Q: The target is the phage gp6-like head-tail connector protein from Sporomusaceae.

Target sequence: MAILTDQEAADLLNYESAEEMPGKVTSIFLPAVNEYLKSATGKDWGTTTETYTAIDPVAKMAAGILLARWFEGTEEVGKATGLGITGLIAQLGAKYQQELQA

Starting minibinder: SEEHSEEEFEEFAEIADRRVREGIDEADEAAEAGVLSEAQARRFKERAEIARVLIRELIERERRAAQ

Predicted starting complex, target first:
Amino acid sequence: MAILTDQEAADLLNYESAEEMPGKVTSIFLPAVNEYLKSATGKDWGTTTETYTAIDPVAKMAAGILLARWFEGTEEVGKATGLGITGLIAQLGAKYQQELQA
Amino acid sequence: SEEHSEEEFEEFAEIADRRVREGIDEADEAAEAGVLSEAQARRFKERAEIARVLIRELIERERRAAQ
Repeated sequence: MAILTDQEAADLLNYESAEEMPGKVTSIFLPAVNEYLKSATGKDWGTTTETYTAIDPVAKMAAGILLARWFEGTEEVGKATGLGITGLIAQLGAKYQQELQA
Repeated sequence: SEEHSEEEFEEFAEIADRRVREGIDEADEAAEAGVLSEAQARRFKERAEIARVLIRELIERERRAAQ
């Protein structure tokens, strides 16, 4: 399961359709980004339940930023973006802990 | 499609490993900047190392499936 649909990933990476994306995005980088977020926060953000019927939009944003960095590959995307995404992931982890206490 | 060469799978593994390492370094930098506490950064890094192992395993699974 992936936090982003194939079409959402295509839109983020400026492909017209999922079929035009390189296969490595769907086979490798989307699952890898999901695993990174799951491991770093303790929650699989690509899963819905009866209680959580939609994917968290902050998790989608984090996944999109990570996908762009991991697929496009330039370290020059910037230090500020890296610090920002790490803060966002920490925020997701804190949100999950609050959900467990509710 | 799923038709990647052995060399491409090695590249995917190297990219993923580098990206996880960058996240680990960023956790330290975030703690220095006050974005994370020291405890939060430690926890993030421990979890990111687990992610690195699991991501390598998923890439290897995709490599075997391409055989």

A: Every structure and binding outcome here is computed, not measured.

Q: What does Glu26Leu do to the binder?

A: It is predicted to destabilize the complex severely. Glu26, in the first helix, forms a salt bridge with target Arg69, hydrogen-bonds to Thr86 and rests against Gly82. Leucine can make neither polar bond, which may be why the candidate has no reliable placement.

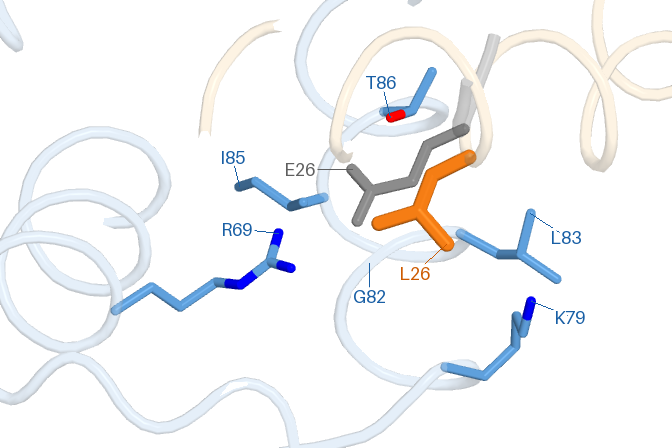
Glu26Leu overlaid on the earlier pose near target Arg69, Gly82 and Thr86, with the old side chain gray, the new orange and target residues blue. Here and below, any dashes link polar atoms that lie close in one sampled model; the text counts only contacts that most of the models share.

Q: And Glu26Pro?

A: It scores far below the starting design, again without a dependable binding mode. Proline gives up the same polar bonds and may also distort the helix.

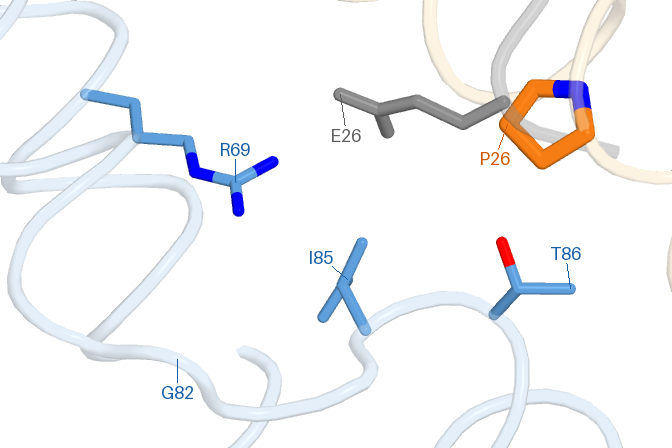
Glu26Pro with target Arg69, Gly82, Ile85 and Thr86.

Q: How does Leu58His fare?

A: Predicted affinity increases, and this becomes the current lead. Leu58, in the second helix, lies against target Pro31. Histidine keeps that contact and adds a hydrogen bond to the backbone of target Ser27, a plausible source of the gain.

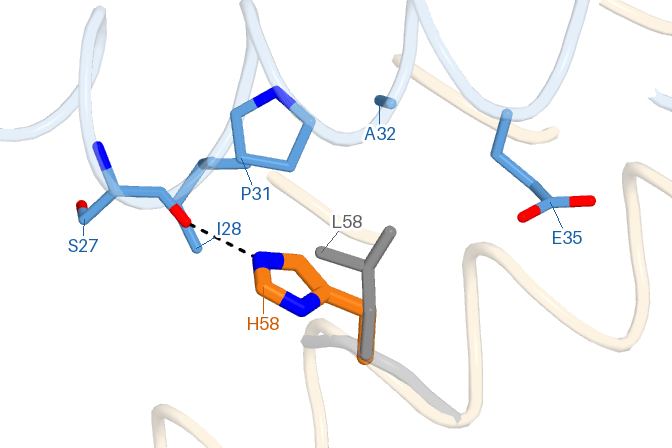
Leu58His with target Ser27, Ile28 and Pro31.

Q: What about Ala51Arg?

A: Predicted binding is sharply reduced. Ala51, in the second helix, sits against target Tyr36, and arginine also reaches Ser39. Despite new contacts elsewhere, binder Val20 leaves target Tyr36 and Trp70, and binder Glu26 loses its hydrogen bond to target Thr86. The long side chain probably shifts the fit.

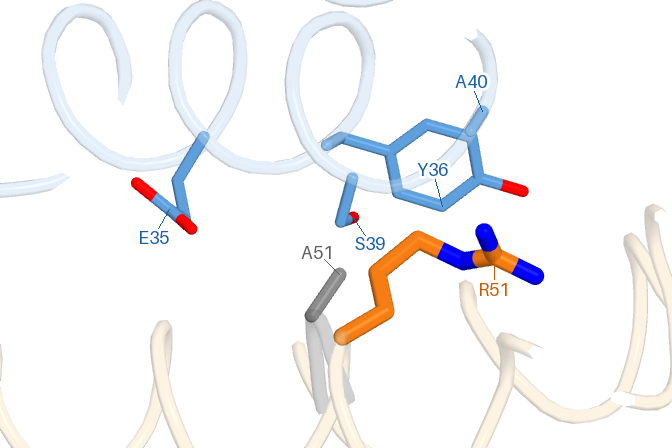
Ala51Arg with target Glu35, Tyr36 and Ser39.

Q: What follows from Arg47Phe?

A: The candidate is far inferior by the score. Arg47, in the second helix, lies along target Ser39 and Ala40 and hydrogen-bonds to the backbone of Thr41. A rigid phenyl ring cannot donate that bond, perhaps explaining why no convincing pose emerges.

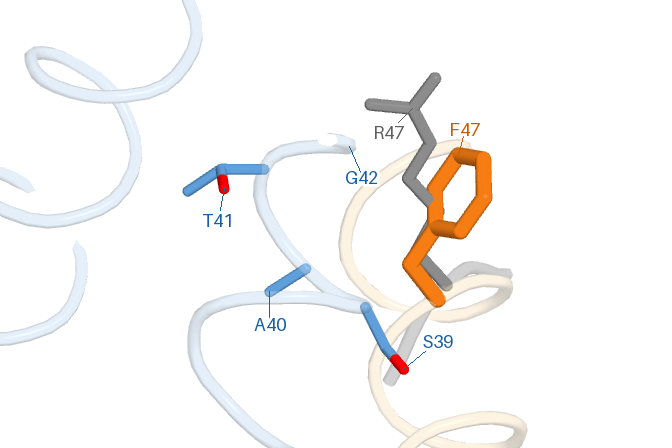
Arg47Phe overlaid on the earlier pose near target Ser39, Ala40 and Thr41.

Q: And the charge reversal Glu62Lys?

A: It scores below the current lead. Glu62, late in the second helix, touches target Ile28. Lysine keeps that contact and adds Ser27, so the contacts leave the decline unexplained.

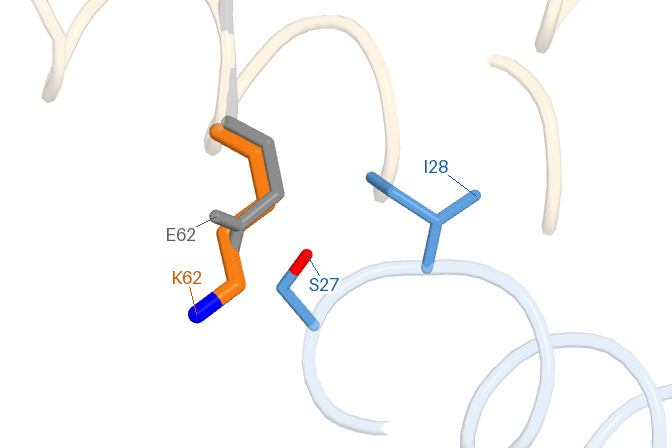
Glu62Lys with target Ser27 and Ile28.

Q: What does Glu22Gln do?

A: Predicted binding is improved, and the edit joins His58 in the current lead. Both side chains only graze target Arg69 from the first helix, so that contact offers no explanation. In the starting design Glu22 lies near target Glu75, and removing its charge may ease repulsion.

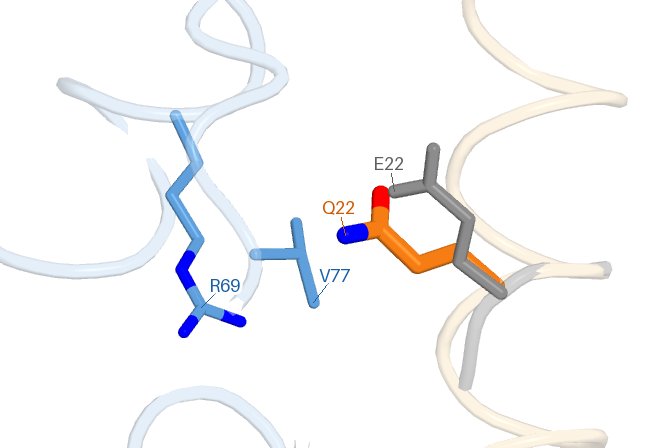
Glu22Gln with target Arg69 and Val77.

Q: How about Ala30Asp?

A: Predicted affinity decreases steeply. Ala30, in the first helix, brushes target Leu83, whereas aspartate skims Thr81, Gly82 and Thr86. Binder Glu26 no longer rests on target Thr86, and binder Leu36 leaves target Ala90. A charge with no partner may unsettle this edge.

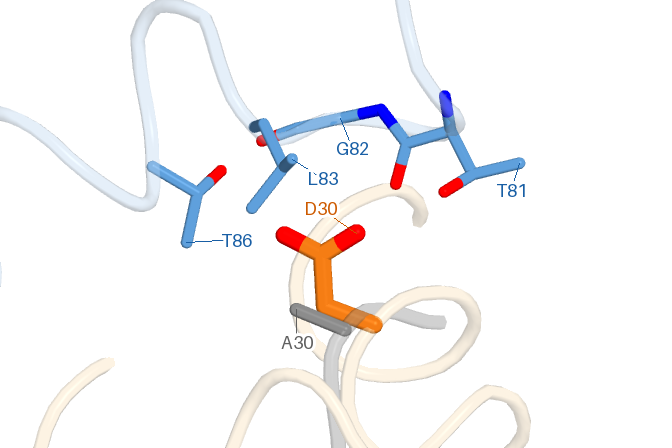
Ala30Asp with target Thr81, Gly82, Leu83 and Thr86.

Q: What happens with Arg19Ile + Ala30Asp + Ala48Leu + Leu54Lys?

A: The combination is predicted to stabilize the complex, and all four edits enter the current lead. In the first helix, Ile19 gives up arginine's salt bridge to target Glu75 and hydrogen bond to the Arg69 backbone, but keeps touching Arg69 and Trp70 and adds Tyr36. Asp30 now rests on target Thr86.

In the second helix, Leu48 presses against target Tyr36, which alanine hardly reaches, and Lys54 retains the contact with target Glu35 while bringing an opposite charge. Binder Ile15 moves from target Phe29 to Trp70, joined by binder Ala16, while binder Val20 leaves both Tyr36 and Trp70. Better hydrophobic cover of these two rings may help, but no single edit can be credited. Ala30Asp is harmful alone, so its effect either depends on context or is outweighed.

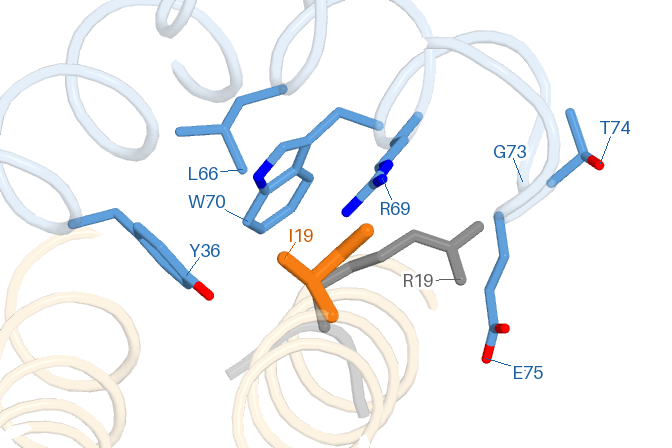
Arg19Ile with target Tyr36, Arg69, Trp70 and Glu75.

Q: And His4Tyr + Ile55Val + Ile59Val + Glu62Val?

A: This set scores well below the current lead. Tyr4, in the opening loop, keeps histidine's contact with target Lys24 and adds a hydrogen bond to its backbone. In the second helix, Val59 still grazes target Ile28 and Val62 still lies against it. Val55 holds target Ala32, Tyr36 and Trp70 but loses Glu35, as does binder Lys54. Looser packing there could matter, though the edits cannot be separated.

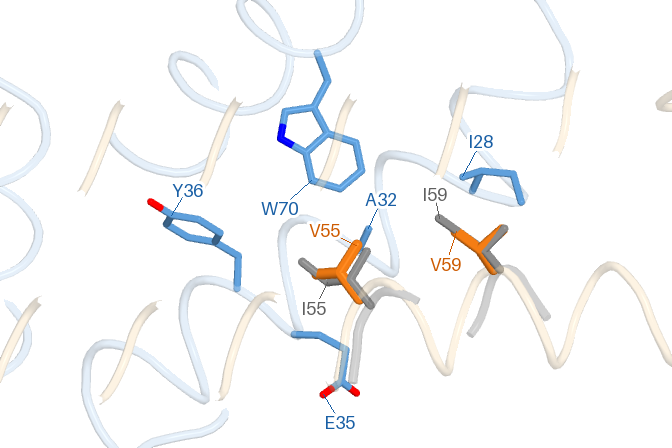
Ile55Val and Ile59Val with target Ile28, Ala32, Glu35, Tyr36 and Trp70.

Q: What about Ile55Phe?

A: It is predicted to destabilize the complex greatly. Ile55 nestles among target Ala32, Glu35, Tyr36 and Trp70, while the phenylalanine candidate has no trustworthy placement. The ring is probably too bulky for that space.

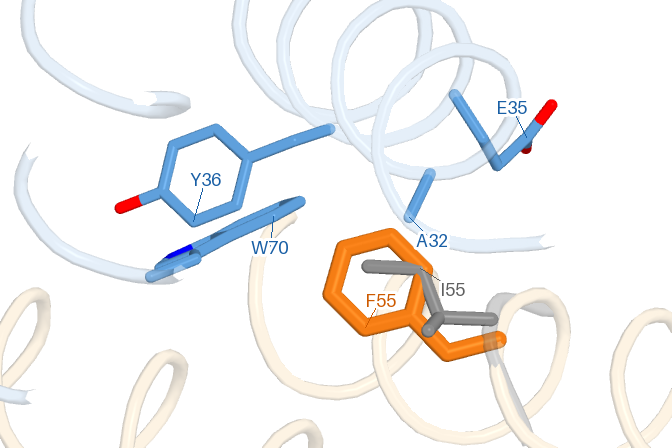
Ile55Phe with target Ala32, Glu35, Tyr36 and Trp70.

Q: How does His58Ala compare?

A: Predicted binding is much reduced. Alanine loses both the hydrogen bond to target Ser27 and the contact with Pro31, and binder Leu36 slips off target Thr86. Together with the leucine comparison, this suggests that both reach and hydrogen bonding count here.

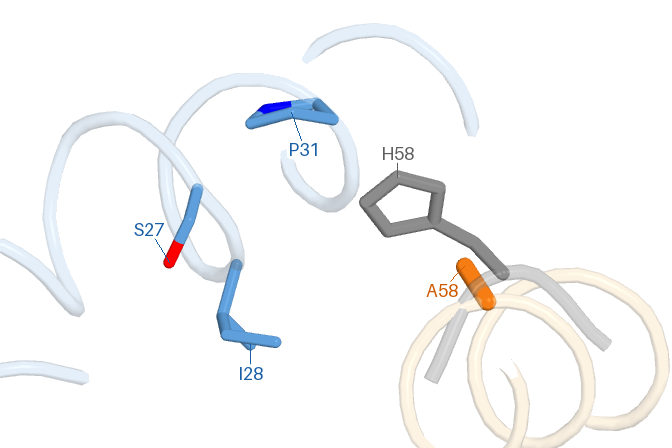
His58Ala with target Ser27, Ile28 and Pro31.

Q: And Phe12Arg?

A: By the score, it is greatly inferior. Phe12, in the first helix, covers target Lys24, Ile28 and Phe29. Arginine would put a positive charge on a largely hydrophobic patch beside a lysine, a likely reason that its binding mode is uncertain.

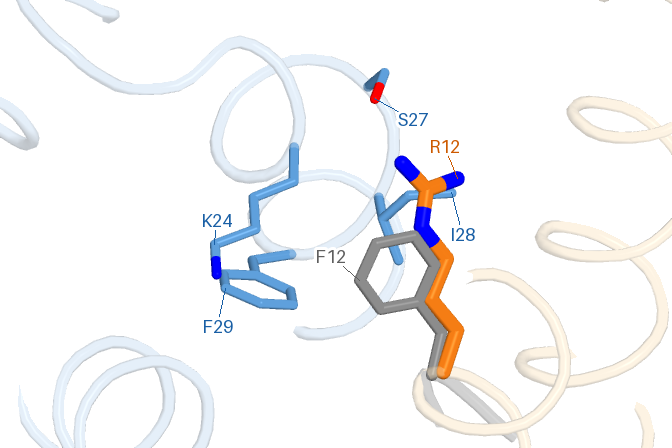
Phe12Arg overlaid on the earlier pose near target Lys24, Ile28 and Phe29.

Q: What does Glu26Ile do?

A: Predicted affinity decreases heavily. Isoleucine touches target Gly82 but forfeits the salt bridge to Arg69, and binder Leu36 loses target Thr86. Leucine, proline and isoleucine all lack the negative charge, which points to that pairing as the requirement.

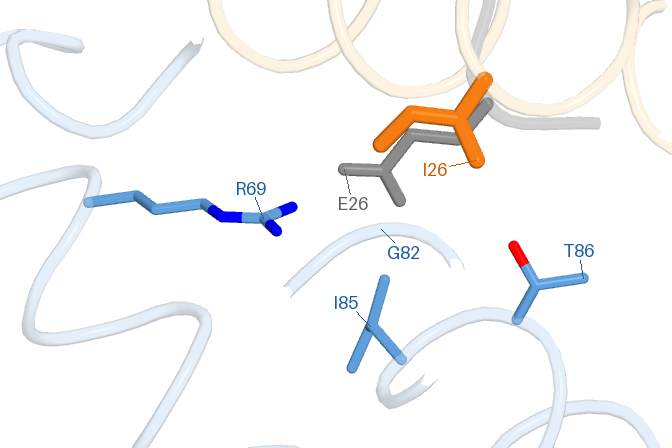
Glu26Ile with target Arg69, Gly82, Ile85 and Thr86.

Q: What comes of Phe12Leu + Gln22Glu + Asp30Ala + Glu62Ala?

A: The candidate scores far below the current lead. Leu12 keeps target Ile28 and Phe29 but loses Lys24, as does binder His4. Gln22 rests against target Glu75, so restoring glutamate brings like charges together. Ala30 only skims target Thr86, while Ala62 still touches target Ile28. The smaller side chain at 12 and the repulsion at 22 are plausible causes, but neither is isolated here.

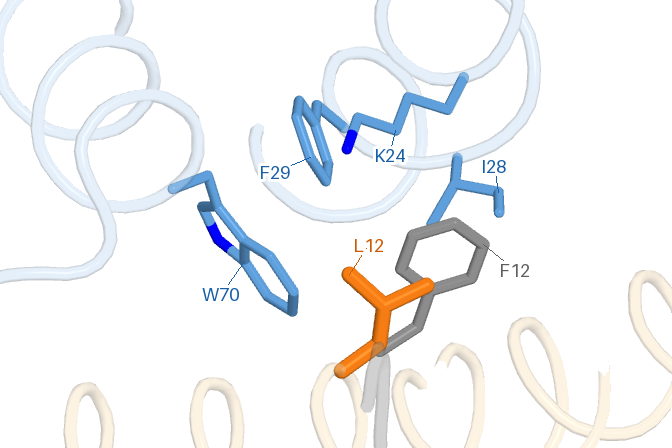
Phe12Leu with target Lys24, Ile28 and Phe29.

Q: And Ala51Val?

A: Predicted binding is strongly reduced. Ala51 now lightly touches target Glu35, Tyr36 and Ser39, and with valine no reliable pose is found. As arginine also fares poorly, there seems to be little room here, and valine is less suited to a helix besides.

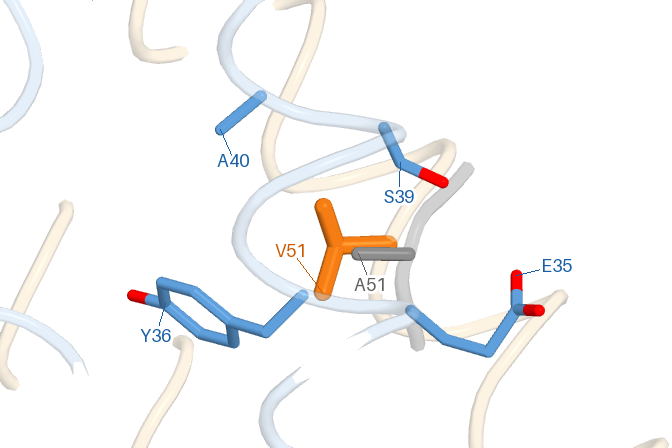
Ala51Val with target Glu35, Tyr36 and Ser39.

Q: Which design is best overall?

A: The one carrying Arg19Ile + Glu22Gln + Ala30Asp + Ala48Leu + Leu54Lys + Leu58His. It scores far above the start, and its interface is predicted with confidence.

Final sequence: SEEHSEEEFEEFAEIADRIVRQGIDEADEDAEAGVLSEAQARRFKERLEIARVKIREHIERERRAAQ

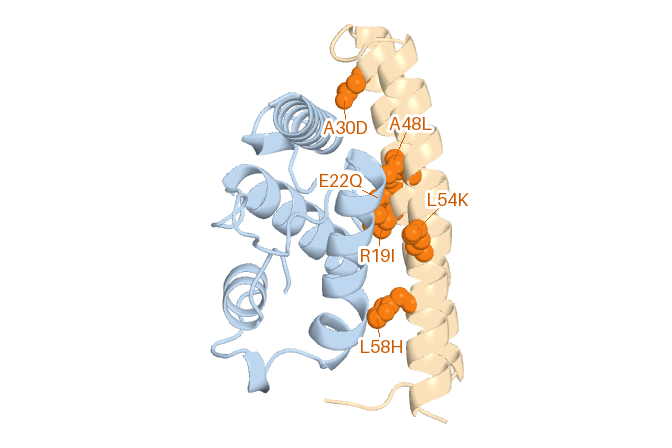
The final complex, with the target pale blue, the binder pale orange and side chains that differ from the start as orange spheres.

Q: What does this target want from a binder?

A: The predictions favor hydrophobic cover of target Tyr36 and Trp70, centered on binder Ile55 and supported by Ile15, Ala16, Ile19 and Leu48, although Ile19 and Leu48 are only assessed within a group. They also favor an aromatic residue at binder position 12, over target Lys24, Ile28 and Phe29. Binder Phe44 lies against target Thr86 and Ile89 but is never varied.

Around this core, they favor specific polar partners: binder Glu26 for target Arg69, binder His58 for the target's Ser27 backbone and Pro31, binder Arg47 for the target backbone around Ala40, and neutral binder Gln22 beside target Glu75.

On the binder, they argue against enlarging Ala51, putting phenylalanine at 47 or 55, replacing Glu26 with a nonpolar residue, trimming His58 to alanine, and placing a positive charge at 12 or 62. Aspartate at 30 is supported only alongside the edits it arrives with.